# Mutating a nanobody against a DUF4276 family protein

The target is a DUF4276 family protein from Thermotogota, possibly a single domain of it.

Target sequence: MLLIIFVEGNDDERFFERIVVPVLKKKFDSVKLVKYAQMKKERLESYIRSITSAGWDYIYVTDMDDSPCVTARKQQIQNYLPNIDPKRVVVVIREIESWYLAGLNKDKSRDLKIKERKLKNTENITKEQFNRLIPEKYSRINFMIELLENFSIETAKQKNRSFKYFVEKFCS

Starting nanobody, numbered sequentially rather than by an antibody scheme: EVQLVESGGGLVQAGGSLRLSCAASGSVHPAYIMGWYRQAPGKQRVVVASILTADIIYYSNSVKGRFTISRDNAKNTVYLQMNSLKPEDTAVYYCWLGSVDYRRYWGQGTQVTVSS

Backbone model:
């Protein structure tokens, strides 16, 4: 059984490939990531229709951004992609960077000189706040790769409810 | 309206190879999935392989590593290269197309027989 996961861009793809795909391969024969940021709406919509015709499974991942709640964000996605199944839409609270930070364990936090109190809950961390956490010696990409090394799924579930919901709904 | 024409079936000894082709004609939308199902005598039709793009391909576990699906978008044609054939691969192979209109289209089927 094939699962297709639509992700916006490179940062989402990296997170899902490293953290999520290995867990989902316990349920699915194959898991494929498809980036949609540079895909025309018509093509994306046609893919979703064709995937549905084939009886393939899919998940569509999006950031909540400035939407007031998950329900509002799902409605925005349905307005954009009228044929999408809202049960297959996953909303990240608030941006994918918050999931990267959510799995940071105590040892790695110390090594990266990130104060633990700033990471009690990652749900309100903006992209700008994330960028301010990058140590001077790291590029943004190298920092993100470091956050995935020794990433703790159980820690992340405690620090970000959208990640907890995702794991409990789709990975168990 | 879509028509599917299959070719390339036949009789082959175990360990041998065959290449199936399926050409789609008619009102074919550009974003479609094509693939192959097979039906052994007295059994239900089961999926073998399906392709949306060169990077989005499905293989059943029974054929993974032995069969390769590919497509030629200019000809609306899908190919199934079948290597290391086994007697249990003996079946009628059906080309299949899934369209954006939620309709499923089927070919007439082509017999593949693998002798030991």
């Amino acid at each position: 059984m094939l699962l297709i996961i639509f992700v916006e861009g490179n940062d989402d793809e990296r997170f899902f490939e490293r953290i999520v795909v290995p867990v989902l391969k316990k349920k699915f024969d194959s898991v494929k990531l498809v980036k949609y940021a540079q895909m025309k709406k018509e093509r994306l919509e046609s893919y979703i229709r064709s995937i549905t015709s084939a009886g393939w499974d899919y998940i569509y991942v999006t950031d909540m951004d400035d939407s007031p709640c998950v329900t509002a964000r799902k409605q925005q996605i349905q307005n954009y992609l009228p044929n999408i199944d809202p049960k297959r839409v996953v909303v990240v609270i608030r941006e994918i960077e918050s999931w990267y930070l959510a799995g940071l364990n105590k040892d790695k936090s110390r090594d990266l000189k990130i104060k633990e109190r700033k990471l009690k809950n990652t749900e309100n961390i903006t992209k700008e706040q994330f960028n301010r956490l990058i140590p001077e010696k790291y590029s943004r990409i190298n920092f993100m790769i470091e956050l995935l090394e020794n990433f703790s799924i159980e820690t992340a579930k405690q620090k970000n409810r959208s990640f907890k919901y995702f794991v409990e709904k789709f990975c168990s | 309206e879509v028509q599917l024409v299959e070719s390339g079936g036949g009789l082959v000894q175990a360990g041998g190879s065959l290449r199936l082709s399926c050409a789609a004609s008619g009102s074919v939308h550009p974003a479609y999935i094509m693939g192959w199902y097979r039906q052994a005598p007295g059994k239900q039709r089961v999926v073998v392989a399906s392709i949306l793009t060169a990077d989005i391909i499905y293989y059943s576990n029974s054929v993974k590593g032995r069969f390769t699906i590919s497509r030629d978008n200019a000809k609306n044609t899908v190919y199934l290269q079948m290597n290391s054939l086994k007697p249990e691969d003996t079946a009628v192979y059906y080309c299949w197309l899934g369209s954006v209109d939620y309709r499923r289209y089927w070919g007439q089927g082509t017999q593949v027989t693998v002798s030991s």

Every structure here is predicted, and every verdict on binding is computed from those structures rather than measured.

## 1. Y58N, Y102E and R104D

In the nanobody's CDR2, Y58 lies against target M1, L2 and W56 and hydrogen-bonds to the M1 backbone. In CDR3, Y102 rests on target R49 and T52, while R104 hydrogen-bonds to the backbone of target S53.

Making Y58N, Y102E and R104D together is likely a setback, so the starting design remains the running best. The variant has no reliable placement on the target. Losing both aromatic rings may cost packing, but the effect cannot be assigned to any one mutation.

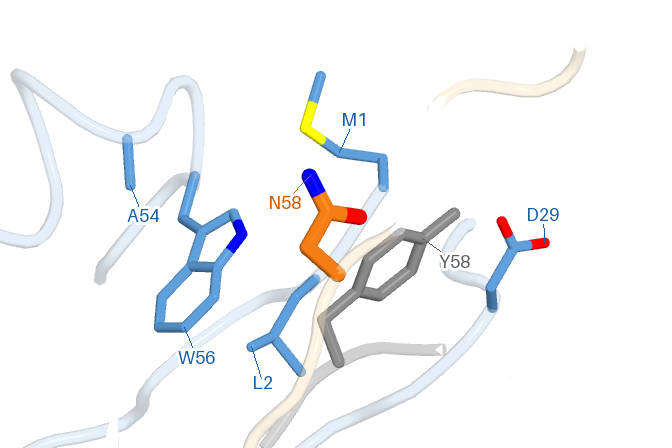
Y58N, with the old side chain in gray, the new one in orange, and target M1, L2, D29, A54 and W56 in blue. Throughout, dashed lines are the polar contacts of just the one model drawn; the discussion ignores those that don't recur across predictions.

## 2. L52R

L52 of CDR2 sits against two target aromatics, Y47 and W56. Versus the running best, the L52R variant is probably the weaker binder. Its binding mode is uncertain; presumably a long, charged side chain is hard to accommodate on this largely nonpolar patch.

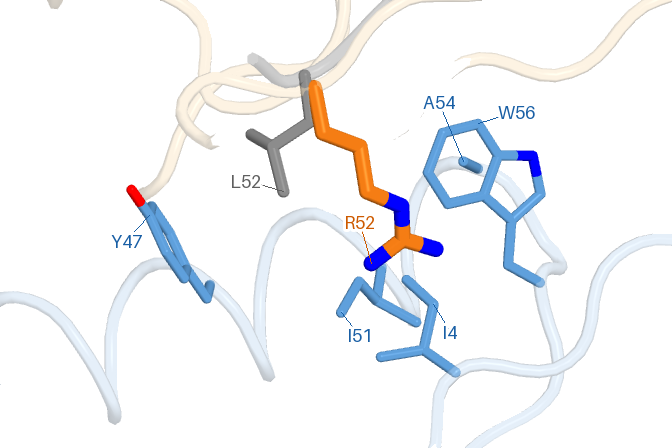
L52R laid onto the earlier design's pose, with target I4, Y47, I51, A54 and W56.

## 3. A31G

A31 of CDR1 touches S46 and Y47 on a target helix, and its backbone hydrogen-bonds to target S50. A31G is predicted to improve affinity greatly, and it becomes the running best.

Glycine keeps the backbone bond and gives up the packing. Elsewhere, nanobody Y102 gains a backbone hydrogen bond to target S53, and nanobody R104 settles against that same serine. Nanobody I33 and I56 lose their packing against target A54 and W56, respectively. Removing the methyl group may let the loops reseat along the helix, though the contacts alone hardly explain so large a gain.

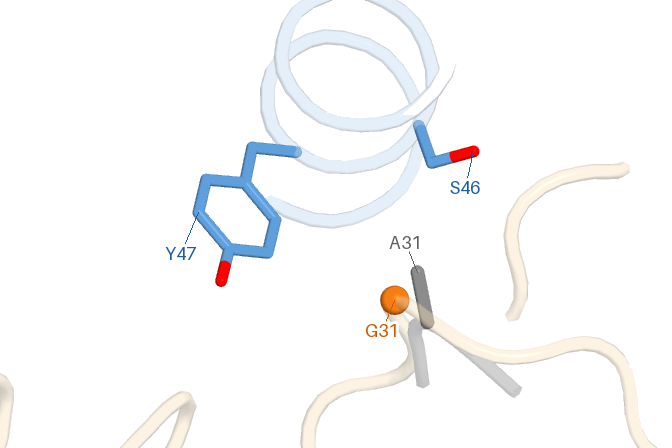
A31G beside target S46 and Y47.

## 4. L52I

In the new running best, nanobody L52 nestles among target Y47, I51 and W56. L52I is likely a major setback, and no dependable complex emerges. Isoleucine matches leucine in size and is also hydrophobic, but branches closer to the backbone. Taken with L52R, this suggests that the patch selects for shape as well as nonpolar character.

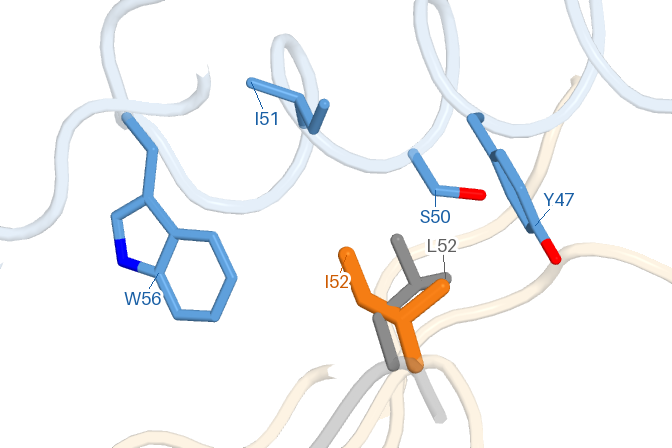
L52I with target Y47, S50, I51 and W56.

## 5. Y58R

Nanobody Y58 now covers target M1 and L2, hydrogen-bonding to the M1 backbone and to target D29. Against the running best, Y58R probably makes a much weaker binder, and its contacts cannot be assigned with confidence. Arginine could in principle pair with D29, but that apparently does not replace a flat ring against the target's hydrophobic N-terminal residues.

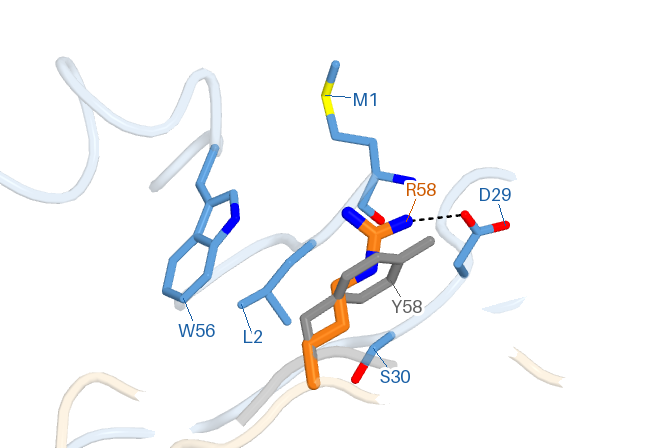
Y58R with target M1, L2, D29, S30 and W56.

## 6. G98Y, S99N and R104M

All three positions are in CDR3. G98 grazes target S50 and S53, and S99 makes a backbone hydrogen bond to S53. R104 leans on target S53 and A54 and hydrogen-bonds to their backbone.

Together, G98Y, S99N and R104M are expected to weaken affinity sharply. The model finds no convincing arrangement. A tyrosine may be too bulky where the loop passes the helix, although either of the other mutations could be responsible.

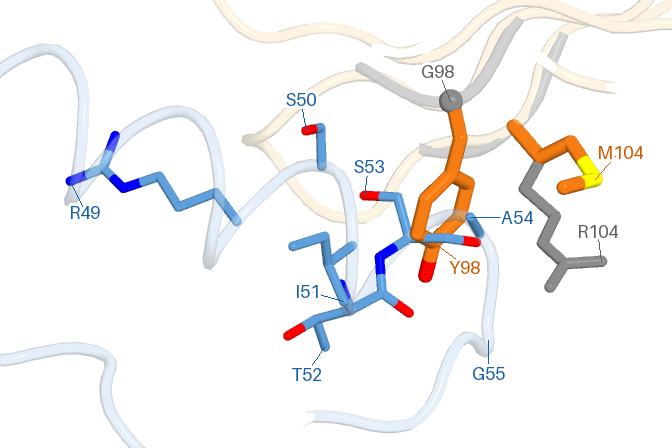
R104M and G98Y laid onto the earlier design's pose, along target residues R49 to G55.

## 7. Y102K

Nanobody Y102 lies across target R49, T52 and N83, with a hydrogen bond to N83 and a backbone hydrogen bond to target S53. Y102K is likely a large step backward, leaving the nanobody's position unresolved. Lysine would bring a positive charge next to R49 while removing a broad packing surface, and both could count against it.

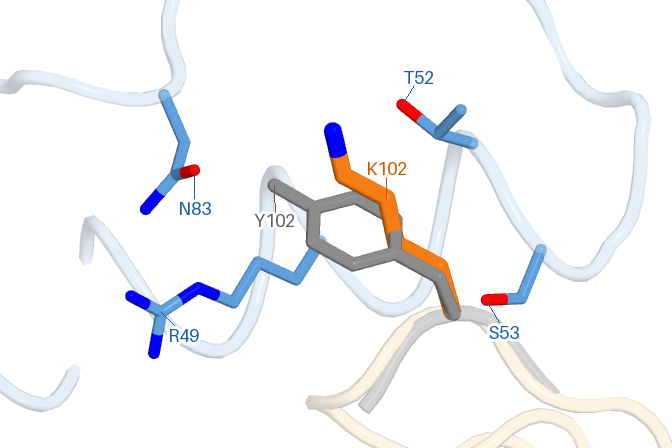
Y102K with target R49, T52, S53 and N83.

## 8. Y102S

Y102S replaces the same tyrosine, over target R49, T52 and N83, with a small, neutral residue. Compared with the running best, this variant probably binds far more weakly. Again there is no trustworthy structure to inspect. Charge cannot explain this loss, so the simpler inference is that the site needs nonpolar bulk, which serine lacks.

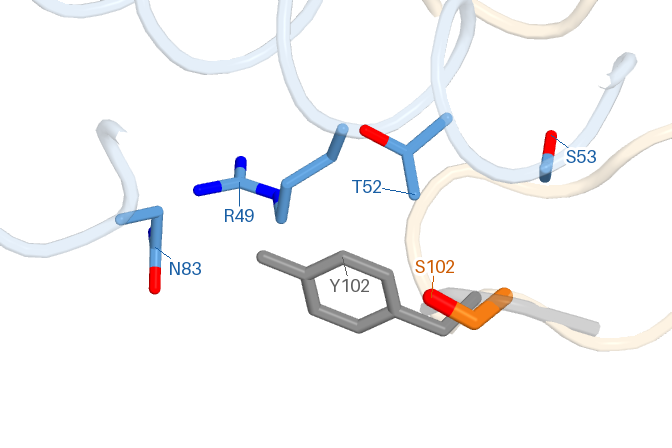
Y102S with target R49, T52, S53 and N83.

## 9. D55W

D55 of CDR2 makes only glancing contact with target K32. D55W is predicted to leave affinity about as it is, and it is not carried forward. Tryptophan also just brushes K32. The position seems too peripheral for either a negative charge or a large ring to contribute much.

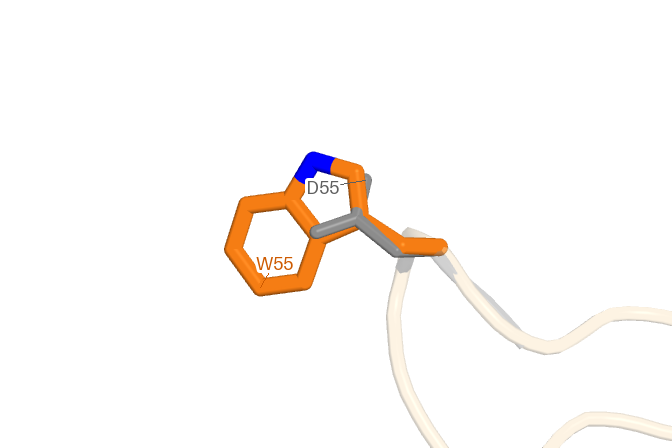
D55W, with no target residue near enough to be drawn.

## 10. Y32R

Y32 of CDR1 only skims target S50. Y32R is likely a severe setback, with no well-defined complex. The tyrosine's marginal contact does not explain this. It may support the shape of CDR1, or arginine may itself be disruptive here.

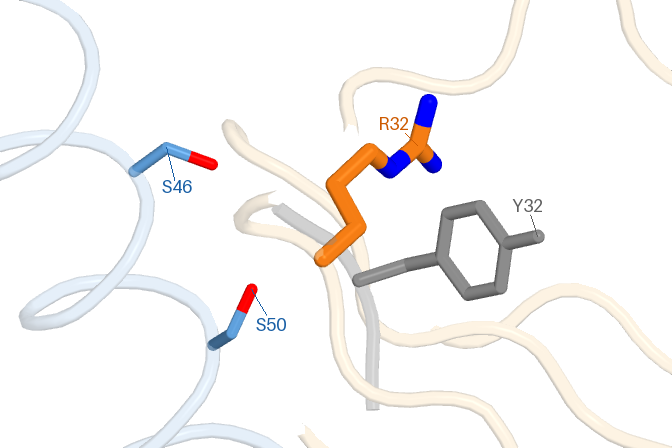
Y32R near target S46 and S50.

## 11. Y102L

Y102L puts an aliphatic side chain in place of the CDR3 tyrosine that spans target R49, T52 and N83. Versus the running best, this variant is probably the stronger binder, and Y102L is carried forward alongside A31G.

Leucine still packs against R49 and T52, but the contacts with N83 and the backbone bond to target S53 are gone, so they appear dispensable. Alongside the lysine and serine results, this points to a need for an uncharged, reasonably large surface, perhaps to cover the aliphatic stem of R49 and the methyl of T52.

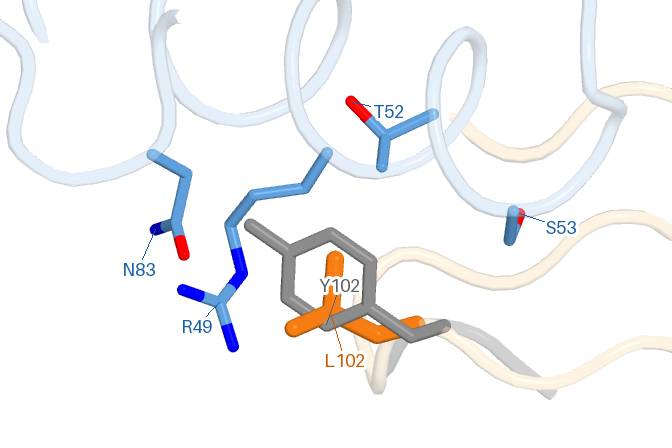
Y102L with target R49, T52, S53 and N83.

## 12. G98A

G98 of CDR3 passes target S50 and S53 with little contact. G98A is computed to improve affinity, and it joins the running best. The alanine now packs against target S53 and A54, suggesting that its methyl fills a small gap between loop and helix. It may also make the loop less flexible.

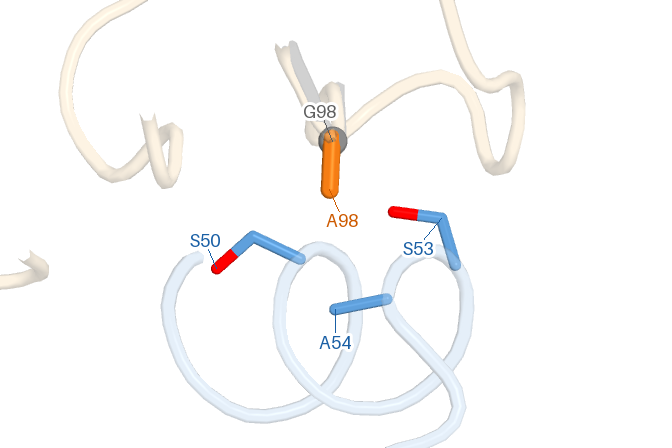
G98A beside target S50, S53 and A54.

## 13. G31S, Y32N and R104S

In CDR1, G31 holds its backbone hydrogen bond to target S50, which Y32 only grazes. In CDR3, R104 rests on target A54 and hydrogen-bonds to the backbone of target S53 and A54.

The combination of G31S, Y32N and R104S is likely an improvement, and all three enter the running best. S31 keeps the backbone bond and adds packing against target S46 and Y47. N32 remains marginal, and S104 scarcely reaches S53.

The new packing may help, but alanine at 31 had the same contacts and fared worse than glycine, so contacts do not settle the cause, and no mutation is isolated. The variant does show that nanobody Y32 and R104 are replaceable in this setting, which suggests that the trouble with Y32R lies in the arginine.

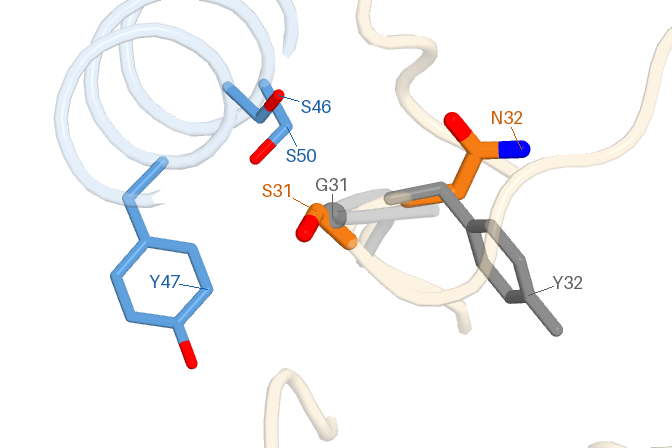
G31S and Y32N with target S46, Y47 and S50.

## 14. D101E

D101 of CDR3 is just within reach of target R49. Beside the running best, the D101E variant is probably an equally good binder, and aspartate stays. Glutamate makes no consistent contact with the target, so its extra length apparently buys no useful salt bridge.

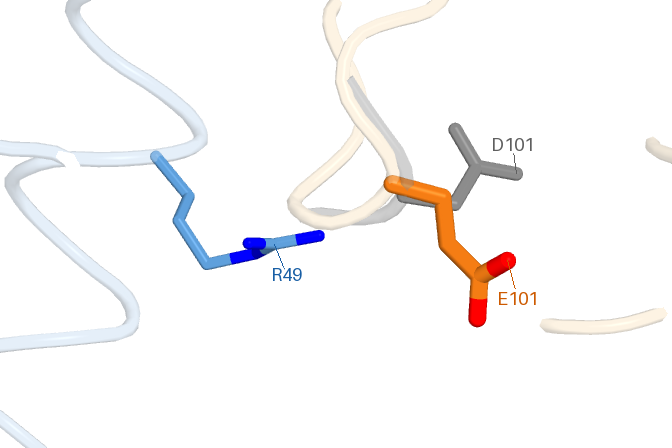
D101E near target R49.

## 15. A98I, S99N and R103T

Within CDR3, A98 fits against target S53 and A54, S99 makes its backbone hydrogen bond to S53, and R103 lightly touches that serine.

A98I, S99N and R103T together are predicted to weaken affinity greatly, and the variant cannot be placed reliably. Isoleucine may overfill the space that suits alanine. However, both this variant and variant 6 pair a bulky residue at 98 with S99N, so the two explanations cannot be separated, and R103T may contribute too.

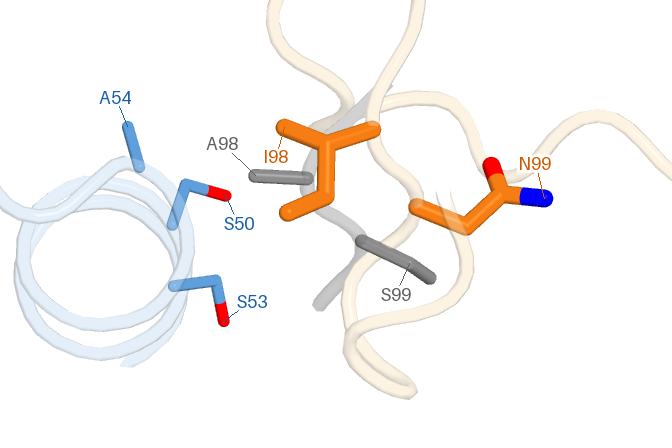
A98I and S99N with target S50, S53 and A54.

## 16. Y58F

Nanobody Y58 lies on target M1 and L2 and hydrogen-bonds to target D29. Y58F is likely a wash, and tyrosine is retained. Phenylalanine loses the bond to D29 but preserves the packing. Since the variants carrying arginine or asparagine here both lose ground, the ring seems to matter more than the hydroxyl.

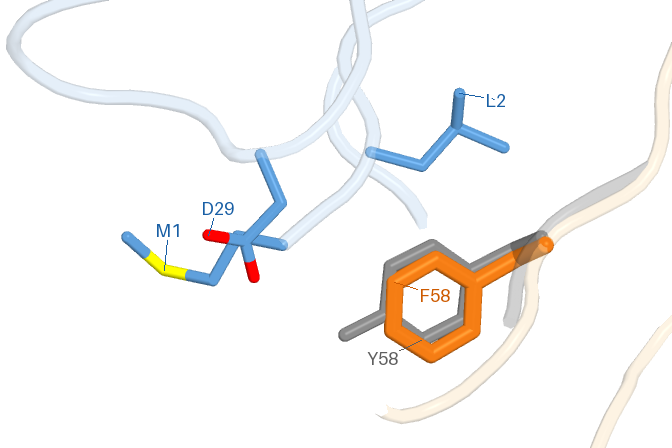
Y58F with target M1, L2 and D29.

## 17. S50K

The nanobody's own S50, in CDR2, abuts target W56. Versus the running best, the S50K variant is probably the weaker binder, so serine stays.

Lysine still contacts W56, and nanobody I56 picks up packing against that tryptophan, while nanobody Y58 loses its hydrogen bond to target D29. Y58F gives up that bond at no evident cost, so the likelier problem is fitting a long, charged side chain beside W56.

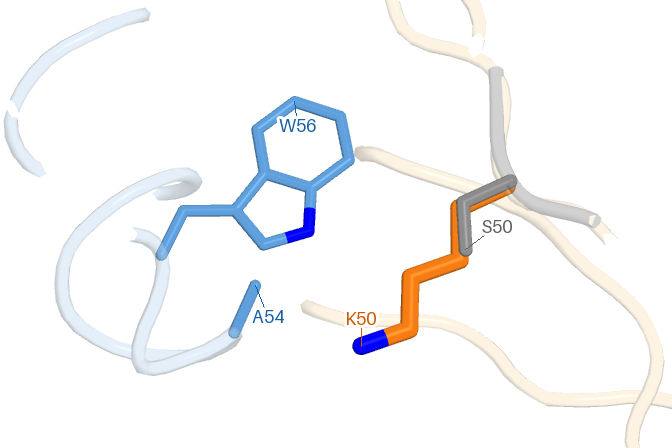
Nanobody S50K with target A54 and W56.

## The final design

The best design overall is variant 13, which is predicted to bind far better than the starting nanobody and has a confidently modelled interface. Relative to the start, it carries A31S (by way of glycine), Y32N, G98A, Y102L and R104S.

Final sequence: EVQLVESGGGLVQAGGSLRLSCAASGSVHPSNIMGWYRQAPGKQRVVVASILTADIIYYSNSVKGRFTISRDNAKNTVYLQMNSLKPEDTAVYYCWLASVDLRSYWGQGTQVTVSS

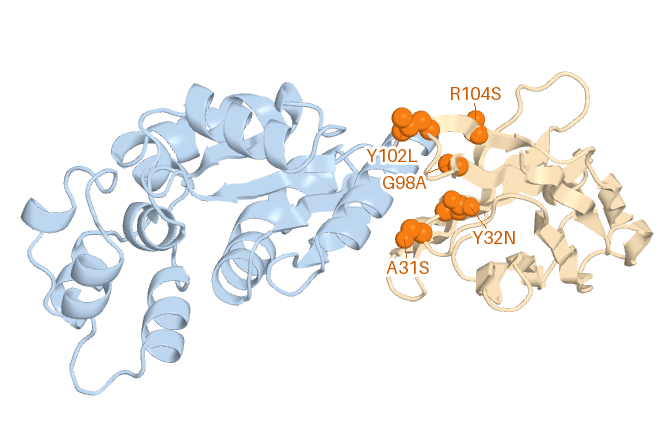
The final complex, with the target in pale blue, the nanobody in pale orange, and side chains that differ from the start as orange spheres.

## What this target wants from a binder

The predictions favor a close fit along the target helix from S46 to A54, with backbone hydrogen bonds from nanobody positions 31, 99 and 100 to target S50, S53 and R49, respectively. Nanobody position 31 does well with glycine, or with serine in the company of N32 and S104. Alanine is favored at 98, against target S53 and A54. Position 102 calls for nonpolar bulk over target R49 and T52, with leucine ahead of tyrosine.

On the neighboring hydrophobic surface, the predictions favor leucine at nanobody position 52, against target Y47 and W56, and serine over lysine at 50. Position 58 wants an aromatic ring over target M1 and L2, and tyrosine and phenylalanine serve about equally. Nanobody I33, I56, W96 and V100 supply further packing, but their preferences are untested.

The substitutions to avoid, on these predictions, are arginine at nanobody positions 32, 52 and 58, lysine at 50 and 102, isoleucine at 52 and serine at 102. Bulky residues at 98 and asparagine at 99 are suspect, though seen only in combination. The changes tried at peripheral positions 55 and 101 make little predicted difference.